# Fitting a helical minibinder to an HGPRTase-like protein

The surface this binder covers on HGPRTase-like protein 2, from *Haloterrigena turkmenica*, is a patch of helices with exposed nonpolar side chains, bordered by acidic loops. The binder is 67 residues long and lays two helices across it.

Target sequence: MEKLIESLSDAPIIDKDGYEYLVHPISNGVPMLDPDLLREVVVEVMQTADLDVDKIVAPEAMGIHLATALSLQTDIPLVVIRKRPYGLEGEVSLHQQTGYSESEMYINDVEEGDRVLIVDDMLSTGGTLAAICTALDDIGAEIVDIVVVLRKVGDSALDDTKFDATSLLDITVEDGDVTVH

Starting binder: NKEELEEELYELMLEARNAMKEIRRLKREEKKNGSSDEIEEKFKKPRKKFKDIIKAMIPVLKALLKA

Predicted structure:
Amino acid sequence: MEKLIESLSDAPIIDKDGYEYLVHPISNGVPMLDPDLLREVVVEVMQTADLDVDKIVAPEAMGIHLATALSLQTDIPLVVIRKRPYGLEGEVSLHQQTGYSESEMYINDVEEGDRVLIVDDMLSTGGTLAAICTALDDIGAEIVDIVVVLRKVGDSALDDTKFDATSLLDITVEDGDVTVH
Amino acid sequence: NKEELEEELYELMLEARNAMKEIRRLKREEKKNGSSDEIEEKFKKPRKKFKDIIKAMIPVLKALLKA
Repeated sequence: MEKLIESLSDAPIIDKDGYEYLVHPISNGVPMLDPDLLREVVVEVMQTADLDVDKIVAPEAMGIHLATALSLQTDIPLVVIRKRPYGLEGEVSLHQQTGYSESEMYINDVEEGDRVLIVDDMLSTGGTLAAICTALDDIGAEIVDIVVVLRKVGDSALDDTKFDATSLLDITVEDGDVTVH
Repeated sequence: NKEELEEELYELMLEARNAMKEIRRLKREEKKNGSSDEIEEKFKKPRKKFKDIIKAMIPVLKALLKA
């Protein structure tokens, strides 16, 4: 994972309301996402994840580009969890709360008995993933695997669930730097 | 060589598409007719094939990244 690690050392870190906030091509779409970085990440997800699934499931926004590239490479269909309802039959709403925000999300085209791989760019507080996992489990989908590109070391809401995510890299952001563990 | 790796990757991607098409066909059959032990058994071969194809694809993709 040479390109991913190098990209983290080059990534801007900004102050966002007293928090050190990483700005990275994978998690933010800025700076520019190099196609070779994206290819490296897709291959590492393919090696790490259990791909014996019916569907890839990813939340908007920054899960989409990773999940799209993975879908094209593997031919596994993609389901995007949206922040907008469409009112289609079988649509399921979910509520998620992070440390400072709340939002509604909506799942379409996941049914009981579907085998799913969840992919996302970043696991930080885990509120979004915990809510997604709970909603998919309630639908009766089988969550085969959960893979994130970057995980911030620390407690997450996912820790209080039966679900466990695999990360490509564990990171710490502090003192103006990113540490890769 | 890179050209040989690209040809191998293309063939693997076609095989993955064919396996996934069969899995999707079986999912539609299951939705229409309901689940059964017979239908569940039908999933085993194409799912195993897909898994083997993905496993074969990974080293080819890694070699292409270094080319």

The binder's first helix points R24, K27 and K31 at the target's D75, D54, D114 and E111. Its second helix sets F50, I54, M57, I58 and L61 against the region around the target's V43, M46 and T74.

All structures and outcomes here are computed, with each change judged from a predicted interface rather than a measurement. Each mutant is compared with the working design, the best so far, and changes always refer to binder residues.

## 1. R17->N and M57->L

The calculation strongly disfavors R17->N with M57->L. N17 gains a hydrogen bond to the target's D75, but L57 touches the target's M46 without reaching Q73 as methionine does. The binder's F50 also loses the target's T74, so poorer packing may outweigh the new bond.

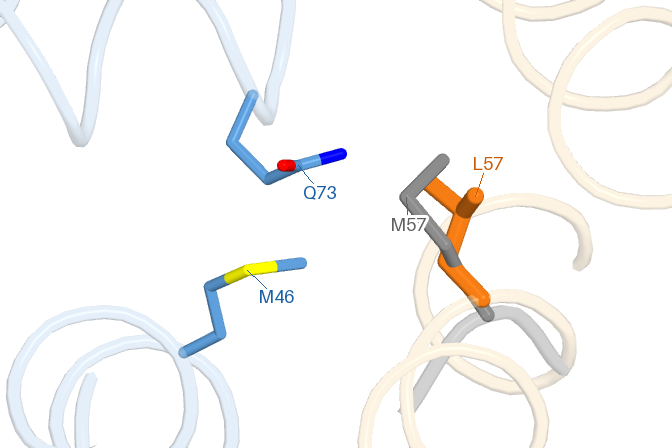
M57->L beside the target's M46 and Q73, with the old side chain gray, the new one orange and target residues blue. Dashes in these pictures mark polar contacts in a single prediction; a bond that most other predictions lack is treated as absent in the text.

## 2. R47->Y, F50->L and K62->I

Together, R47->Y, F50->L and K62->I give a large predicted loss. The mutant has no reliable placement on the target. It gives up the charges that pair with the target's D54 and E44, along with the ring resting on T74 and I76, and any of these could matter.

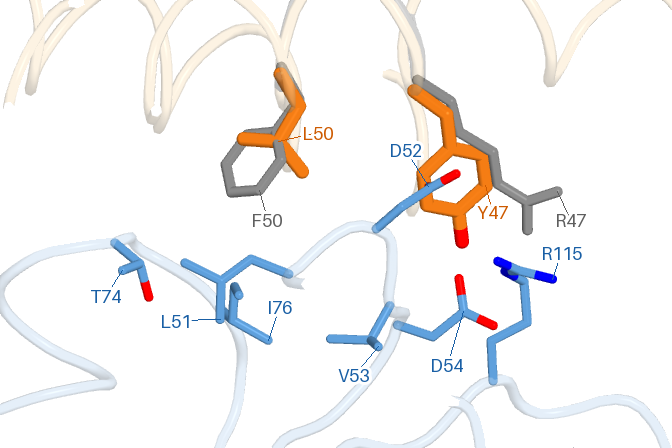
R47->Y and F50->L, overlaid on the working design's pose, near the target's D54, T74 and I76.

## 3. R24->N and L61->S

R24->N with L61->S is predicted to destabilize the complex severely. The binder's position becomes uncertain. Asparagine cannot replace R24's salt bridge to the target's D75, and serine is probably too small to cover the target's V43 and M46.

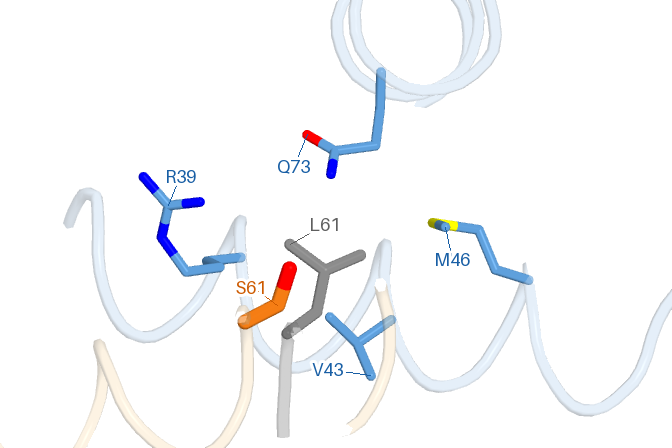
L61->S with the target's V43, M46 and Q73.

## 4. K62->Q and L65->V

The predicted effect of K62->Q and L65->V is negative. Q62 keeps the hydrogen bond to the target's Q47 but, being neutral, loses the salt bridge to E44. V65 still meets the target's R39 and E40 and adds K3, leaving the missing charge as the likelier cause.

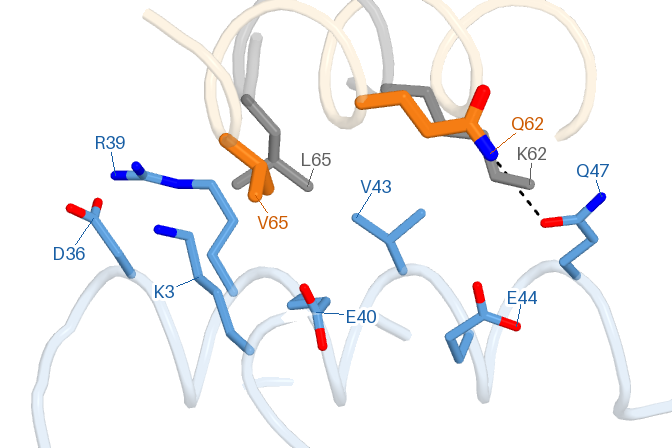
K62->Q and L65->V near the target's R39, E40, E44 and Q47.

## 5. M13->L, R24->G and F50->Y

M13->L, R24->G and F50->Y are heavily disfavored as a set. No dependable bound arrangement emerges. Glycine removes the side chain that holds the target's D75 and tends to loosen a helix, which could obscure whatever the other changes do.

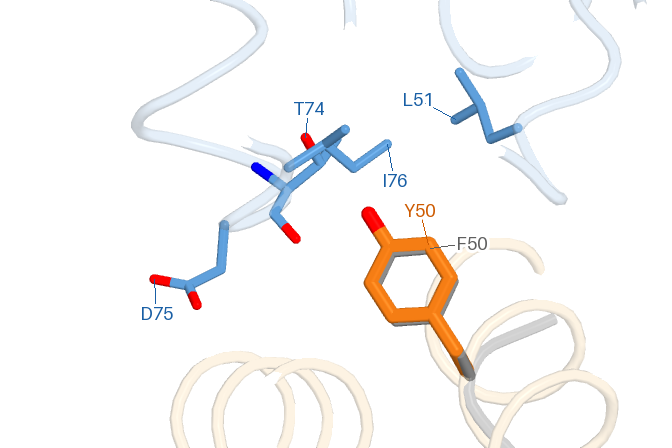
F50->Y, superimposed on the working design's pose, beside the target's T74 and I76.

## 6. M13->D and K27->Y

A large predicted loss follows M13->D and K27->Y. D13 only grazes the target's Q73. Y27 hydrogen bonds to the target's K55 and D114 but forfeits lysine's salt bridges to D54 and D114. This acidic edge may prefer a positive charge, even though the binder's K31 now reaches D114.

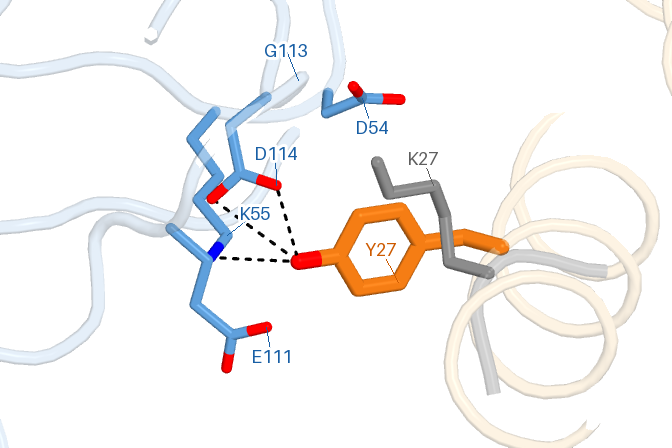
K27->Y among the target's D54, K55 and D114.

## 7. I58->L, L61->V and L65->M

Combining I58->L, L61->V and L65->M has a strongly negative predicted effect. The model cannot place the binder with confidence. All three stay nonpolar, so the fit along the target's R39, V43 and M46 may depend on shape as well as hydrophobicity.

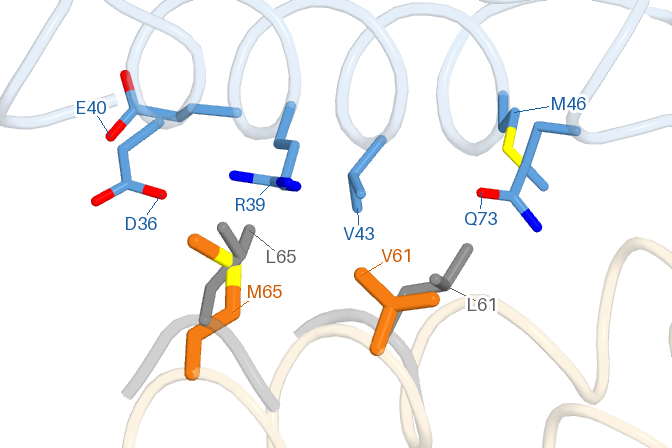
L61->V and L65->M, laid over the working design's pose, facing the target's R39, V43 and M46.

## 8. M13->F, R47->I and F50->P

The calculation sharply disfavors M13->F, R47->I and F50->P together. There is no trustworthy complex to inspect. Proline probably disrupts the binder's second helix where it meets the target's T74 and I76, and isoleucine cannot pair with D54.

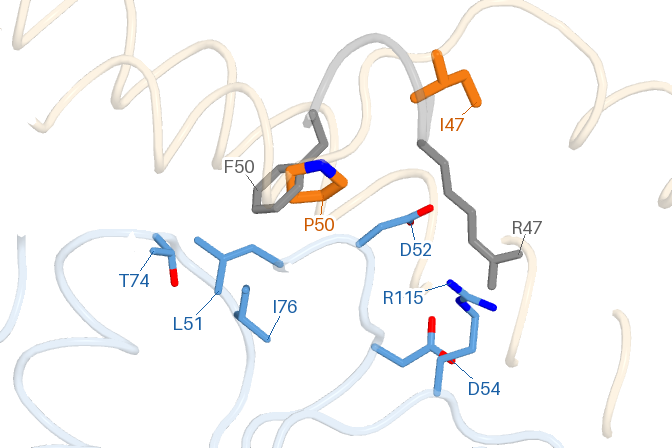
R47->I and F50->P, overlaid on the working design's pose, near the target's D54, T74 and I76.

## 9. K27->R and R47->H

K27->R with R47->H is predicted to destabilize the complex greatly. R27 keeps the salt bridge to the target's D54, but loses D114 and approaches the positively charged R115. H47 trades its own pairing with D54 for a hydrogen bond to the target's D52. Where a charge sits seems to matter too.

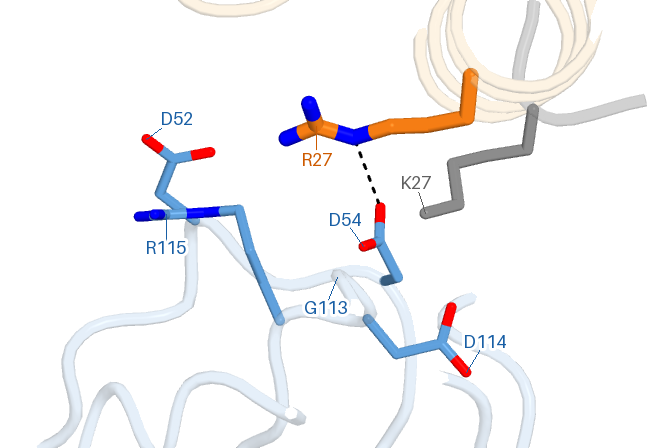
K27->R with the target's D54, D114 and R115.

## 10. M13->F, I23->V and L61->W

M13->F, I23->V and L61->W yield a predicted loss. F13 settles against the target's Q73, and V23 remains at the fringe. W61 reaches the target's R39 but leaves M46, as does the binder's M57. The bulky ring may be spoiling the packing around that methionine.

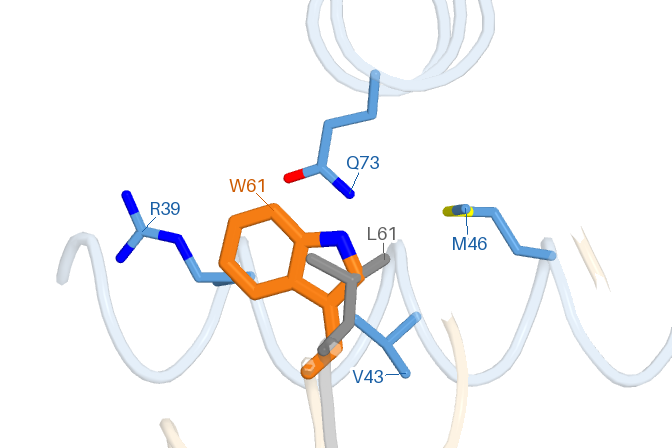
L61->W beside the target's R39, V43, M46 and Q73.

## 11. M13->E and K45->A

The calculation favors M13->E with K45->A. Where methionine only brushes the target's L72 and Q73, glutamate hydrogen bonds to Q73, something the shorter aspartate in mutant 6 does not do. Position 45 has no lasting target contact, though alanine may steady the helix, so the credit cannot be divided. Both changes enter the working design.

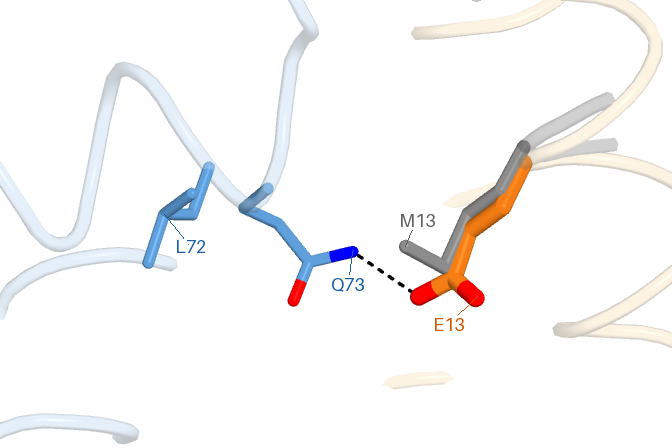
M13->E next to the target's L72 and Q73.

## 12. M20->G, K62->L and L65->V

The predicted effect of M20->G, K62->L and L65->V is strongly negative. Glycine abandons methionine's contact with the target's D75, I76 and P77. L62 still touches the target's V43 but cannot bond to E44 or Q47, and V65 loses E40. Both binder helices appear to loosen their hold.

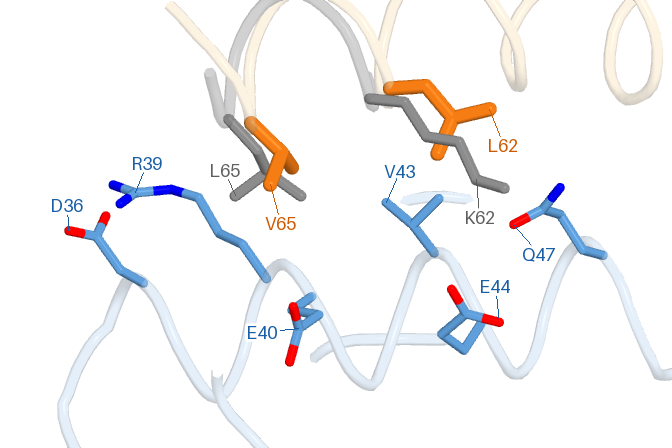
K62->L and L65->V near the target's E40, V43, E44 and Q47.

## 13. R17->Q and L61->K

R17->Q and L61->K bring a steep predicted loss. Q17 lacks the salt bridge that R17 makes to the target's D75 in the working design. K61 hydrogen bonds to the target's Q73, but the binder's E13 loses its own bond there. A charge beside the target's nonpolar V43 and M46 is probably costly too.

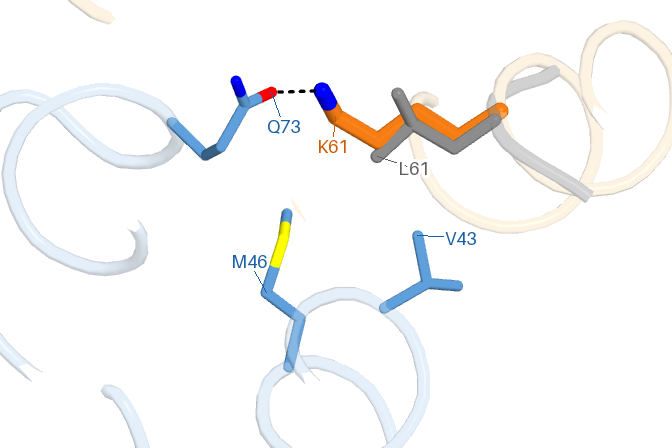
L61->K against the target's V43, M46 and Q73.

## 14. L61->P, K62->R and L65->K

L61->P, K62->R and L65->K are strongly disfavored by the calculation. The binder finds no convincing position. Proline likely distorts the helix where leucine meets the target's V43 and M46, so this says little about the other two changes.

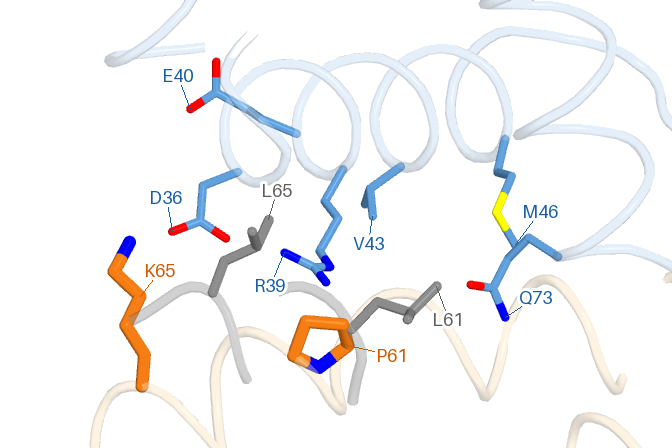
L61->P and L65->K, superimposed on the working design's pose, near the target's R39, V43 and M46.

## 15. E13->L and K27->Y

E13->L with K27->Y is predicted to be highly destabilizing. Leucine cannot hydrogen bond to the target's Q73, and tyrosine again replaces salt bridges with neutral contacts. The binder's M20 also slips off the target's I76 and P77, suggesting a poorer seat for the first helix.

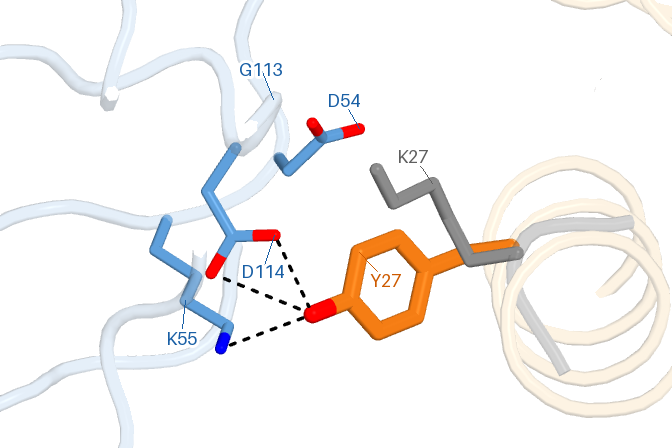
K27->Y beside the target's D54, K55 and D114.

## 16. R17->E and R24->I

For R17->E and R24->I, the predicted loss is large. Both arginines pair with the target's D75, and R24 also hydrogen bonds to its backbone. I24 merely skims the target's P77, while E17 brings a like charge near D75, which plausibly compounds the damage.

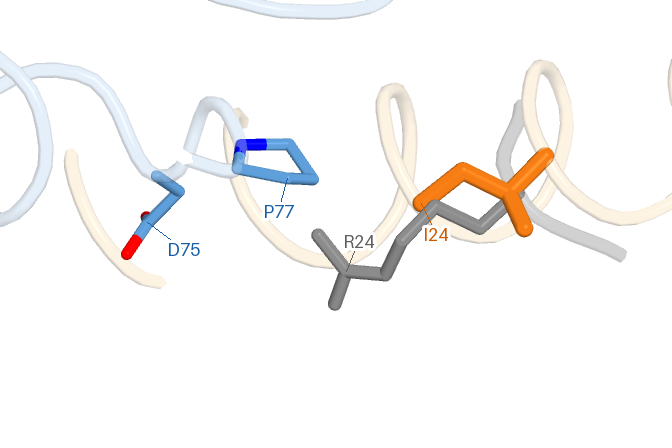
R24->I with the target's D75 and P77.

## 17. M20->R, F50->Y and K62->R

M20->R, F50->Y and K62->R are predicted to stabilize the complex. R20 gives up packing on the target's I76 and P77 but hydrogen bonds to the backbone of V53. Y50 stays on the target's I76 and adds a bond to the backbone of T74. R62 preserves lysine's contacts with the target's V43, E44 and Q47.

The new backbone bonds may outweigh the salt bridges lost from the binder's R17, K27 and R47 to the target's D75, D114 and D54, respectively. No change is isolated, and Y50 and R62 also appear in disfavored mutants, so context matters. All three are carried forward.

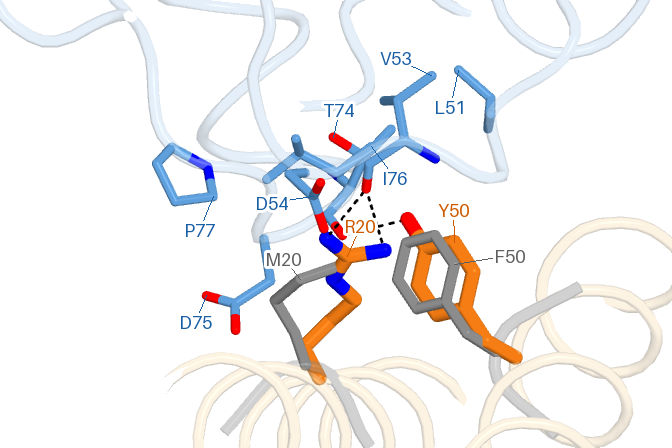
M20->R and F50->Y near the target's V53, T74, D75 and I76.

## 18. Y10->A, K32->R and L61->M

Y10->A, K32->R and L61->M leave the prediction essentially unchanged. Positions 10 and 32 make no persistent target contact. M61, flexible and nonpolar, covers the target's V43, M46 and Q73 as leucine does, though the binder's M57 loses Q73. The working design stands.

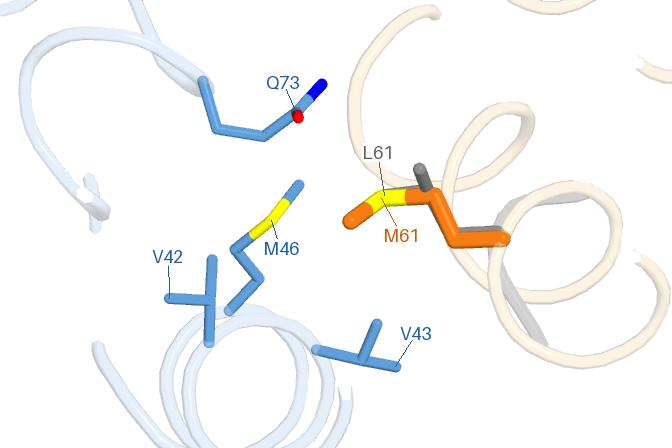
L61->M beside the target's V43, M46 and Q73.

## What the target wants

Mutant 17 is the best design overall, carrying M13->E, M20->R, K45->A, F50->Y and K62->R. Its modelled interface is confident, and the predicted gain over the start is large.

Final binder: NKEELEEELYELELEARNARKEIRRLKREEKKNGSSDEIEEKFKAPRKKYKDIIKAMIPVLRALLKA

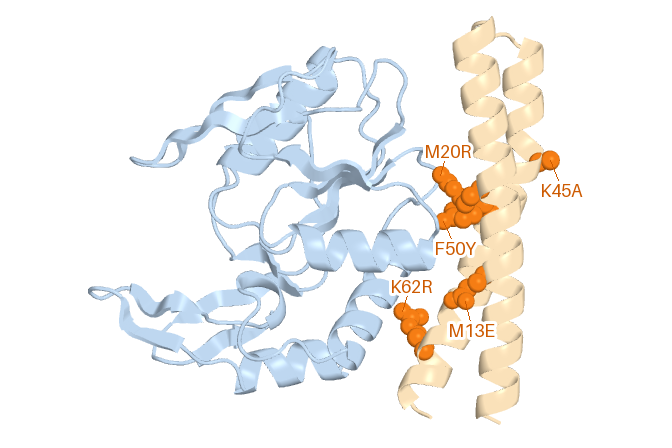
The final complex, with the target pale blue, the binder pale orange and side chains that differ from the start as orange spheres.

Because every mutant combines changes, preferences at single positions remain inferences. The predictions favor a nonpolar core of binder residues I54, M57, I58 and L61 over the target's M46, with L65 alongside R39 and E40. Position 61 suits leucine and appears to tolerate methionine.

Around that core, they favor long, positive side chains on the binder: R17 and R24 by the target's D75, K27 at D54, K31 at E111, R47 near D52, and arginine or lysine at 62 for E44. The favored combinations add hydrogen bonds from the binder's E13 to the target's Q73, and from R20 and Y50 to the target's backbone.

The calculations argue against removing those positive charges, putting glycine or proline in the contacting helices, and giving position 61 a small, charged or very bulky side chain.